# Designing a nanobody against gamma-glutamylcyclotransferase

The target, gamma-glutamylcyclotransferase from Acidimicrobiales: MPPLFVYGTLMPGHLRWAVLEPHAVGWRPAAVEGRTYDSGRGWPAAVFAPGDDLVRGWAVDLDPDVADVVLAHLDEVEGVDAGLFRRVEVALLGGEPVVAYEWASATGDMVAIDAWDGTDEA

The starting nanobody, numbered sequentially along its chain: QVQLVESGGGLVQPGGSLRLSCAASGFSFAWYTMNWVRQPPGKGLEWVSGISPDGSRTTYADSVEGRFTIIRDNDKKMVYLQMTSLKTEDTAVYYCARENPHGPPYEPDGLDVEGQGTQVTVSS

This is the structural model for those sequences.
Amino acid sequence: MPPLFVYGTLMPGHLRWAVLEPHAVGWRPAAVEGRTYDSGRGWPAAVFAPGDDLVRGWAVDLDPDVADVVLAHLDEVEGVDAGLFRRVEVALLGGEPVVAYEWASATGDMVAIDAWDGTDEA
Amino acid sequence: QVQLVESGGGLVQPGGSLRLSCAASGFSFAWYTMNWVRQPPGKGLEWVSGISPDGSRTTYADSVEGRFTIIRDNDKKMVYLQMTSLKTEDTAVYYCARENPHGPPYEPDGLDVEGQGTQVTVSS
């Protein structure tokens, strides 16, 4: 089971980490080629693509006994069926495959950023 | 399929207290920020309070901060609003709302309001 790559509100220290952490057996800083956008609504969105820009985040190893259930909850929260995010397999720097949620809609009103370091509202 | 059922409203005098309850079903409750919104007579919805998925972070509208407390119980899939020092301005129908994870924060347009609400009337 590839790690889950998170770059927004699911990262350690952010709004949704506490729902992910009980299912995580390890996590480490990581990056994937692509661009991160600030939605202006308190969450980031990434588009993964080869190039000089990086999406910075964390690779999270999920407990294999529950990984499919966790991904099903994340598909719901990320609006996969509504076409907001899509679940993709991409590579970290260095080639390790990971699962991630890529923005699947237009980016027109979003601002490109280097990394998500904003305060998540709660 | 998403269901939110509010209860606990009633008639109270200024300075009184009430505790509102919200029972949730039909979605992954522990994975969402939950909120209270209210609709005063003749007005639109206004956001009141929010609570993070694990309950560790709470937020409040300025008009209620210090008087209201939001609480959740993920095992029971419940959200509560403990209201104290009630004012006539708090008179409203109160709704429990699930966040839209991709909507604007701290406002009704970013929330899924599904229930019938519960009436709170503060009157002497």

All structures here, and all verdicts on whether binding rises, falls or holds, are computed rather than measured.

1. P53F is predicted to bind much more tightly than the starting nanobody and becomes the working design. Binder Pro53 rests against target Leu15 and Val19; phenylalanine keeps both and also reaches Arg16. Binder Trp31 gains contact with target His23 and Val70, though its backbone hydrogen bond to Arg16 goes, as do contacts with target Ala18 and Arg41. The larger ring probably covers this nonpolar helical patch more fully.

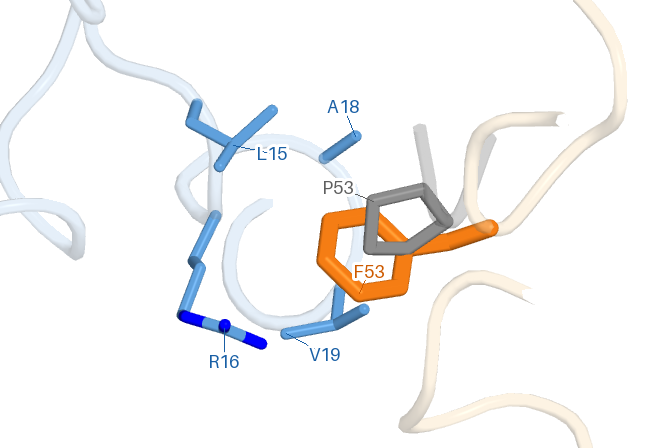
P53F beside target Leu15, Arg16 and Val19, with the old side chain gray, the new one orange and target residues blue. The close-ups each come from a single predicted structure, whose polar contacts are dashed; a bond that most other predictions lack is treated as absent in the text.

2. W31Q is predicted to be severely damaging, so tryptophan stays. Binder Trp31 lies across target Val19, His23, Val70, His73, Leu74 and Val77, whereas the glutamine variant cannot be placed reliably. A smaller, polar side chain is probably a poor match for this largely hydrophobic surface.

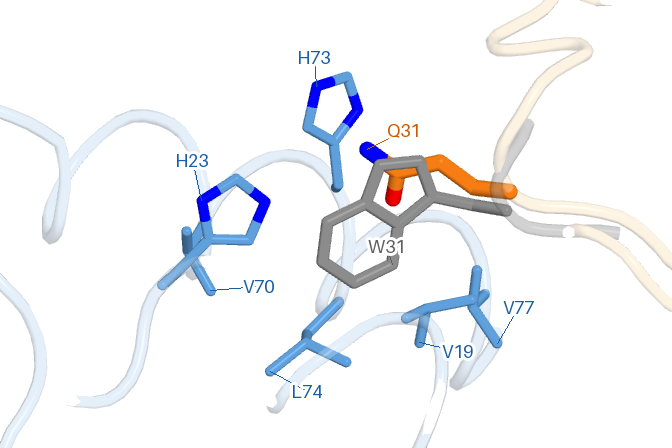
W31Q, laid onto the earlier design's pose, among target Val19, His23, Val70, His73, Leu74 and Val77.

3. With S28L, the nanobody is predicted to bind far more weakly, and the replacement is dropped. Binder Ser28 hydrogen-bonds to target His73 and Glu76, and its backbone also bonds to Glu76. The variant yields no dependable model of the complex, but leucine's lack of a hydroxyl and its extra bulk are both plausible causes.

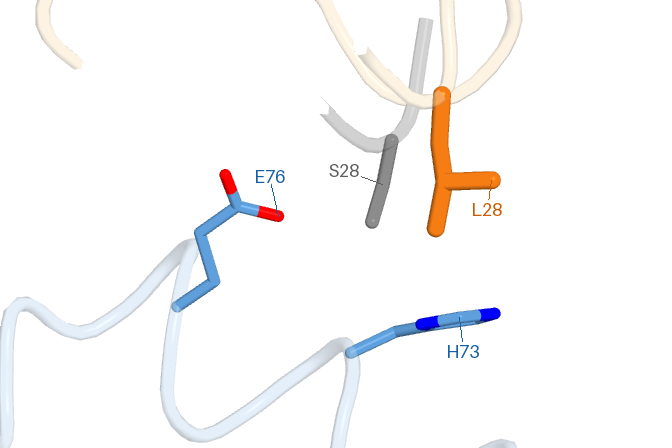
S28L next to target His73 and Glu76.

4. P105L is predicted to be advantageous and joins the working design. Binder Pro105 only grazes target Arg41. Leucine forms a backbone-to-backbone hydrogen bond with that residue and sits against target Gly42 and Asp120, while binder Tyr106 also meets Asp120. Replacing proline frees a backbone NH and relaxes the chain, which may let the binder loop pair with the target loop.

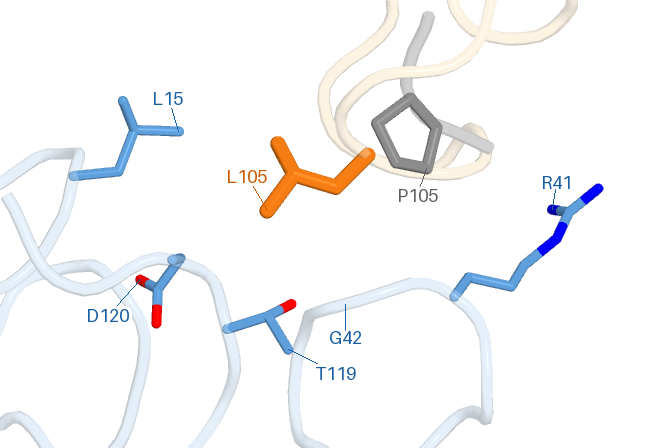
P105L with target Leu15, Arg41, Gly42, Thr119 and Asp120.

5. Much weaker binding is predicted for S28Y, and serine remains. Tyrosine touches target His73 and Glu76 and keeps the backbone bond to Glu76, but the side-chain hydrogen bonds disappear. Binder Trp31 gains bonds to target Arg16 and His73 while losing His23. Taken with the leucine variant, this suggests that the position needs a hydroxyl held close to the backbone.

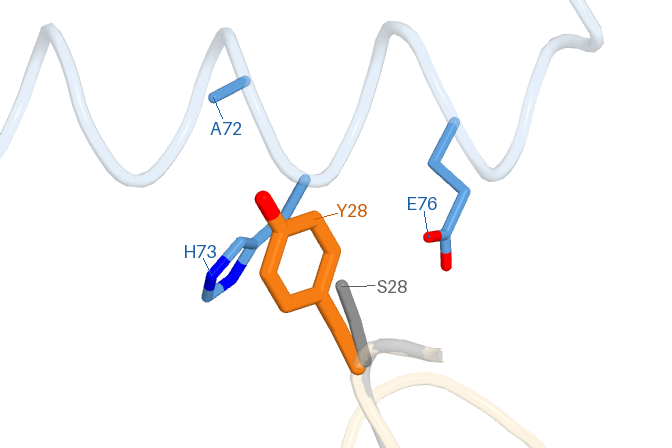
S28Y near target Ala72, His73 and Glu76.

6. F53N is predicted to bind far more weakly and is set aside. Asparagine contacts target Ala18 and Val19 but gives up Leu15 and Arg16, and binder Tyr106 leaves target Asp120. A short amide presumably cannot bury the nonpolar surface that the phenyl ring covers.

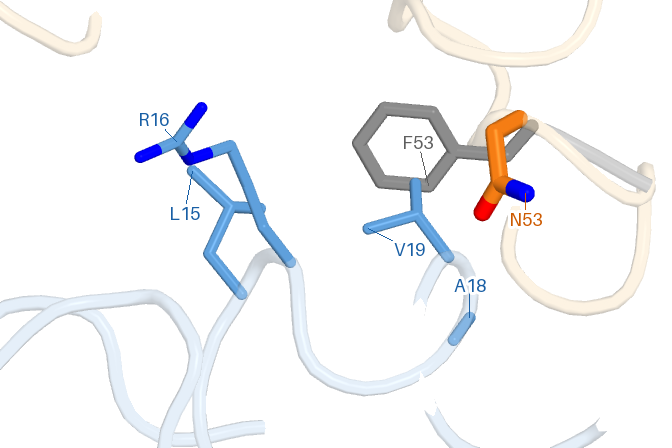
F53N alongside target Leu15, Arg16, Ala18 and Val19.

7. P104R is predicted to be tolerated, with no clear gain, so the working design keeps proline. Binder Pro104 merely brushes target Arg41; arginine lies against it and hydrogen-bonds to the backbone of target Gly40, while binder Tyr106 loses target Asp120. The new contacts may be offset by the cost of fixing a flexible, positive side chain beside another arginine.

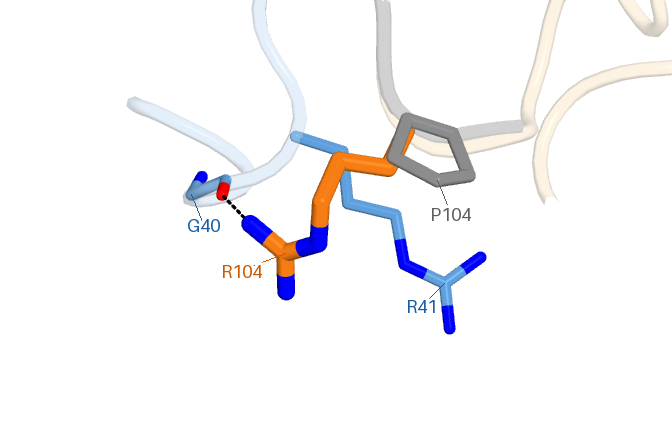
P104R beside target Gly40 and Arg41.

8. The replacement P101T is predicted to be very damaging and is not kept. Like binder Pro101, threonine touches target Val77, and it adds a hydrogen bond to that residue's backbone. However, binder Tyr32, Phe53 and Tyr106 lose their packing against target Glu76, Leu15 and Asp120, respectively. Proline's rigidity may hold the loop in a shape worth more than the added bond.

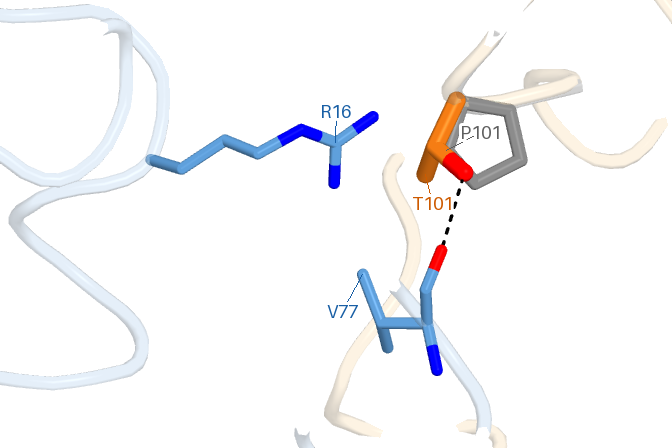
P101T with target Arg16 and Val77.

9. Tighter binding is predicted for T33L, which is carried forward. Binder Thr33 has no consistent contact with the target, whereas leucine reaches target Leu15, already a partner of binder Phe53. The longer nonpolar side chain probably extends that hydrophobic cluster, and no contacts are lost elsewhere.

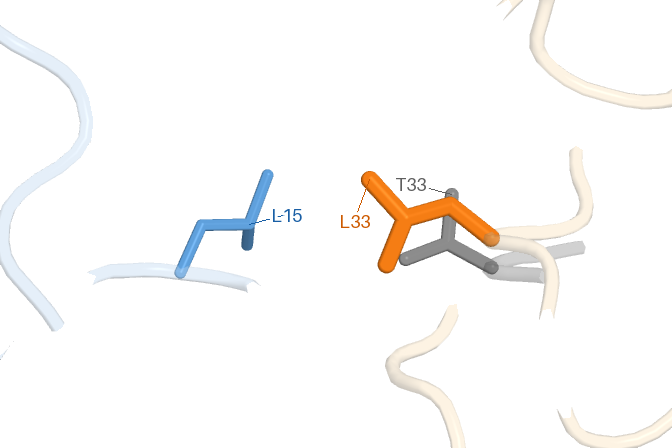
T33L next to target Leu15.

10. W31F is predicted to leave binding about the same, and tryptophan is retained. Phenylalanine still meets target Val19, His73, Leu74 and Val77 but falls short of His23 and Val70. Set beside the glutamine variant, this suggests that an aromatic ring over the core of the patch matters more than tryptophan's extra reach.

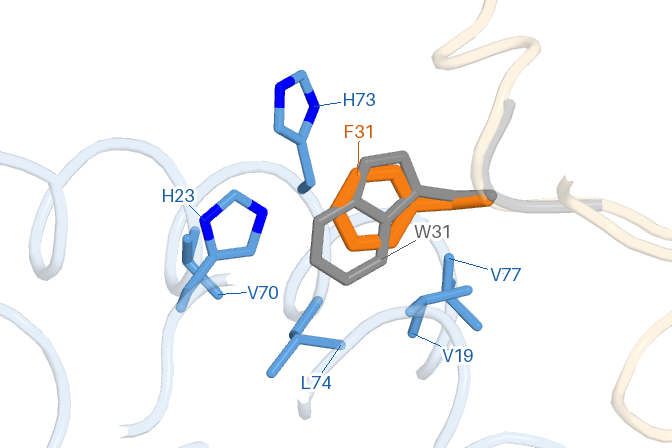
W31F among target Val19, His23, Val70, His73, Leu74 and Val77.

11. The F53K variant is predicted to bind much more weakly and is discarded. Binder Phe53 covers target Leu15, Arg16 and Val19; with lysine, the modelled arrangement is too uncertain to read contacts from. A positive charge would probably sit poorly among nonpolar residues and an arginine, and, as with asparagine, the ring is gone.

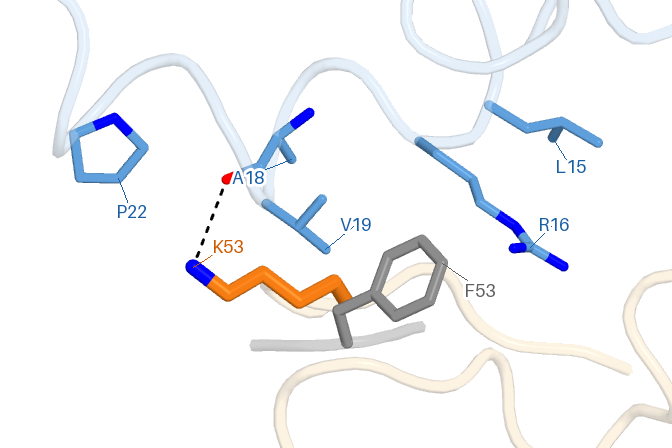
F53K near target Leu15, Arg16, Ala18, Val19 and Pro22.

12. E99Y is predicted to do heavy damage, so glutamate stays. Binder Glu99 forms a salt bridge with target Arg16, while tyrosine finds no lasting partner, and binder Tyr32 no longer rests against target Glu76. Losing the charge pair is the simplest explanation.

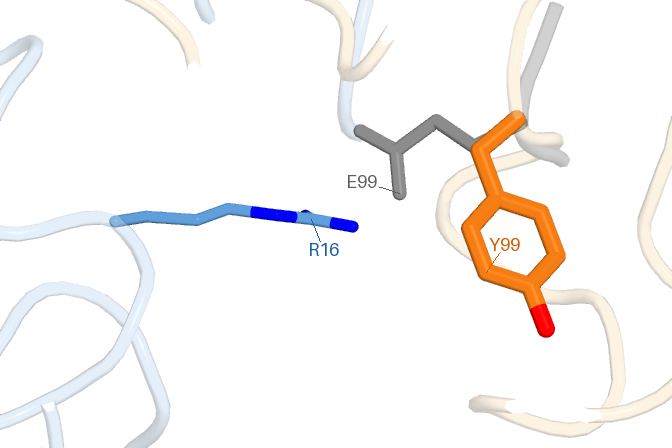
E99Y beside target Arg16.

13. Y32W is predicted to bind more weakly and is not adopted. Both residues hydrogen-bond to target Glu76 and lie against Glu76 and Val77, so the local contacts do not explain the result. The bulkier ring may shift its neighbors: binder Trp31 loses target Val77, binder Phe53 trades target Leu15 for Ala18, and binder Pro101 picks up target Arg16.

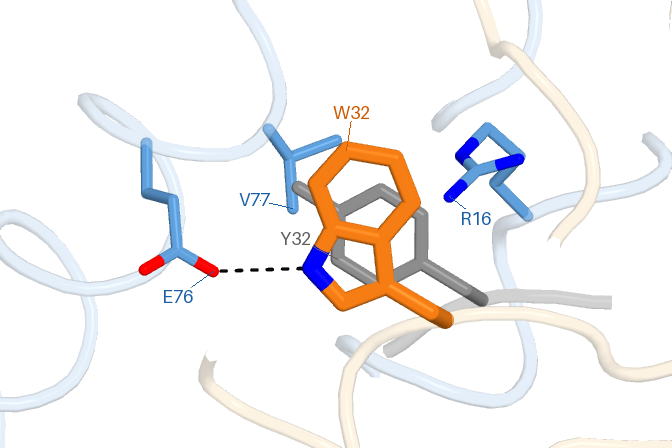
Y32W with target Arg16, Glu76 and Val77.

14. For H102V, the prediction is far weaker binding, and histidine is kept. Binder His102 nestles among target Trp43, Glu78, Leu84 and Phe85, hydrogen-bonding to Glu78 and, through its backbone, to Arg41 and Trp43. Valine loses these bonds and the Leu84 contact. Binder Glu99 also loses its salt bridge, and binder Gly103 its bond to target Trp43. Histidine seems to anchor the loop by combining a flat ring with polar nitrogens.

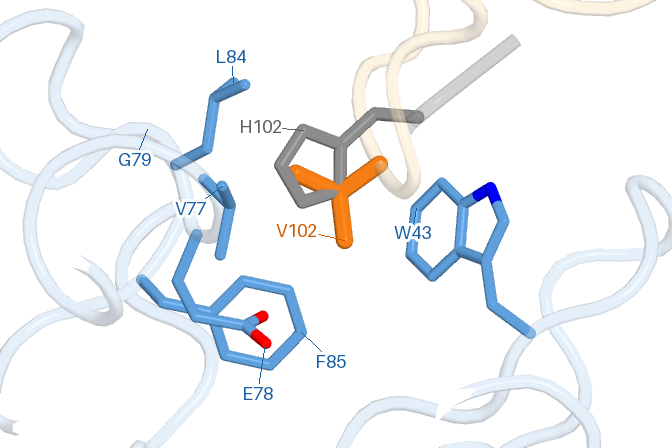
H102V among target Trp43, Glu78, Leu84 and Phe85.

15. G103Y is predicted to be damaging, leaving the working design unchanged. The backbone of binder Gly103 hydrogen-bonds to target Trp43, whereas tyrosine only skims Arg41 and Trp43. Binder Pro104 gains contact with target Arg41, but binder His102 and Leu105 lose their backbone bonds to it, and Leu105 leaves target Gly42. Glycine probably permits a close approach that a large side chain prevents.

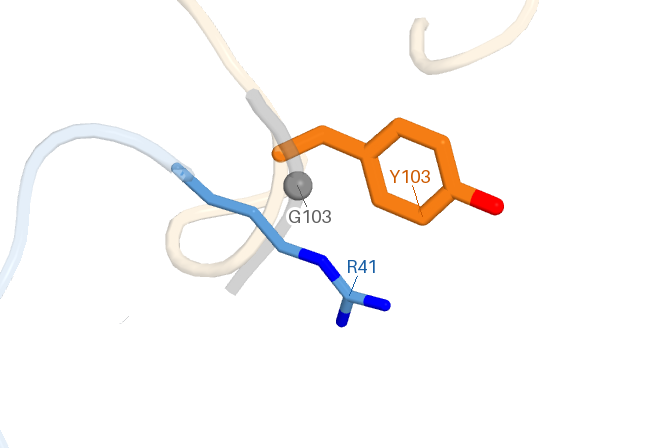
G103Y next to target Arg41.

16. P101K is predicted to bind much more weakly, so proline remains. Lysine abandons target Val77 for a salt bridge with Glu78, plus contact and a backbone bond with Trp43, but its charge lands near target Arg16. Binder Gly103 and Leu105 lose their backbone bonds to the target. Repulsion may contribute, though the neutral threonine variant points to the loss of proline's shape as a shared cause.

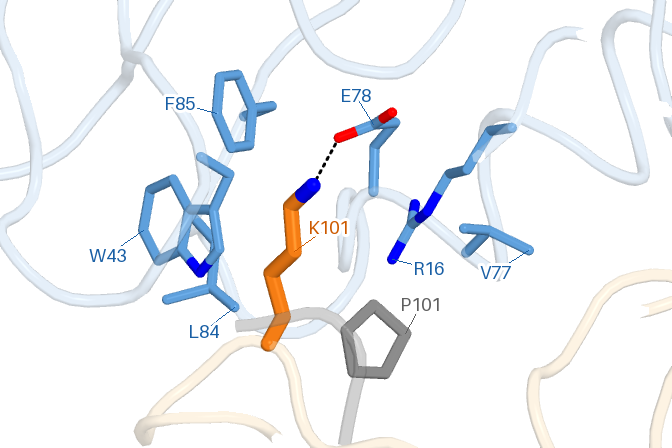
P101K with target Arg16, Trp43, Val77 and Glu78.

The best design overall carries T33L, P53F and P105L. Its interface is modelled with confidence, and it is predicted to bind much more tightly than the starting nanobody.

Its sequence: QVQLVESGGGLVQPGGSLRLSCAASGFSFAWYLMNWVRQPPGKGLEWVSGISFDGSRTTYADSVEGRFTIIRDNDKKMVYLQMTSLKTEDTAVYYCARENPHGPLYEPDGLDVEGQGTQVTVSS

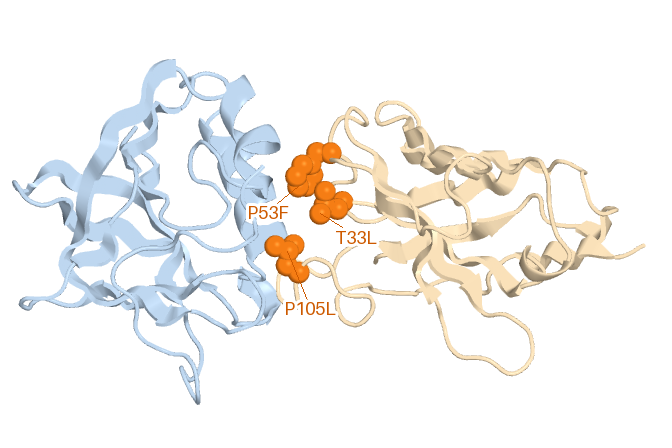
The whole final complex, with the target pale blue, the binder pale orange and the side chains from T33L, P53F and P105L as orange spheres.

Against this target, the predictions favor nonpolar cover for the helical surface. That means an aromatic ring at binder position 31, either tryptophan or phenylalanine, with Phe53 and Leu33 gathered on target Leu15. Around that patch they favor closely fitted polar partners: binder Ser28 for target His73 and Glu76, binder Tyr32 for target Glu76, and the negative charge of binder Glu99 for target Arg16.

In the binder's long loop, they favor rigid Pro101, the hydrogen-bonding ring of His102, compact Gly103 and leucine rather than proline at 105, a combination that supports backbone bonds to target Arg41 and Trp43. Position 104 accepts either proline or arginine.

The predictions argue against trading the rings at binder positions 31 and 53 for polar side chains, adding bulk at 28, 32 or 103, replacing Glu99, Pro101 or His102, and bringing positive charge near target Arg16. A new hydrogen bond or salt bridge is not expected to help when it unsettles the contacts around it.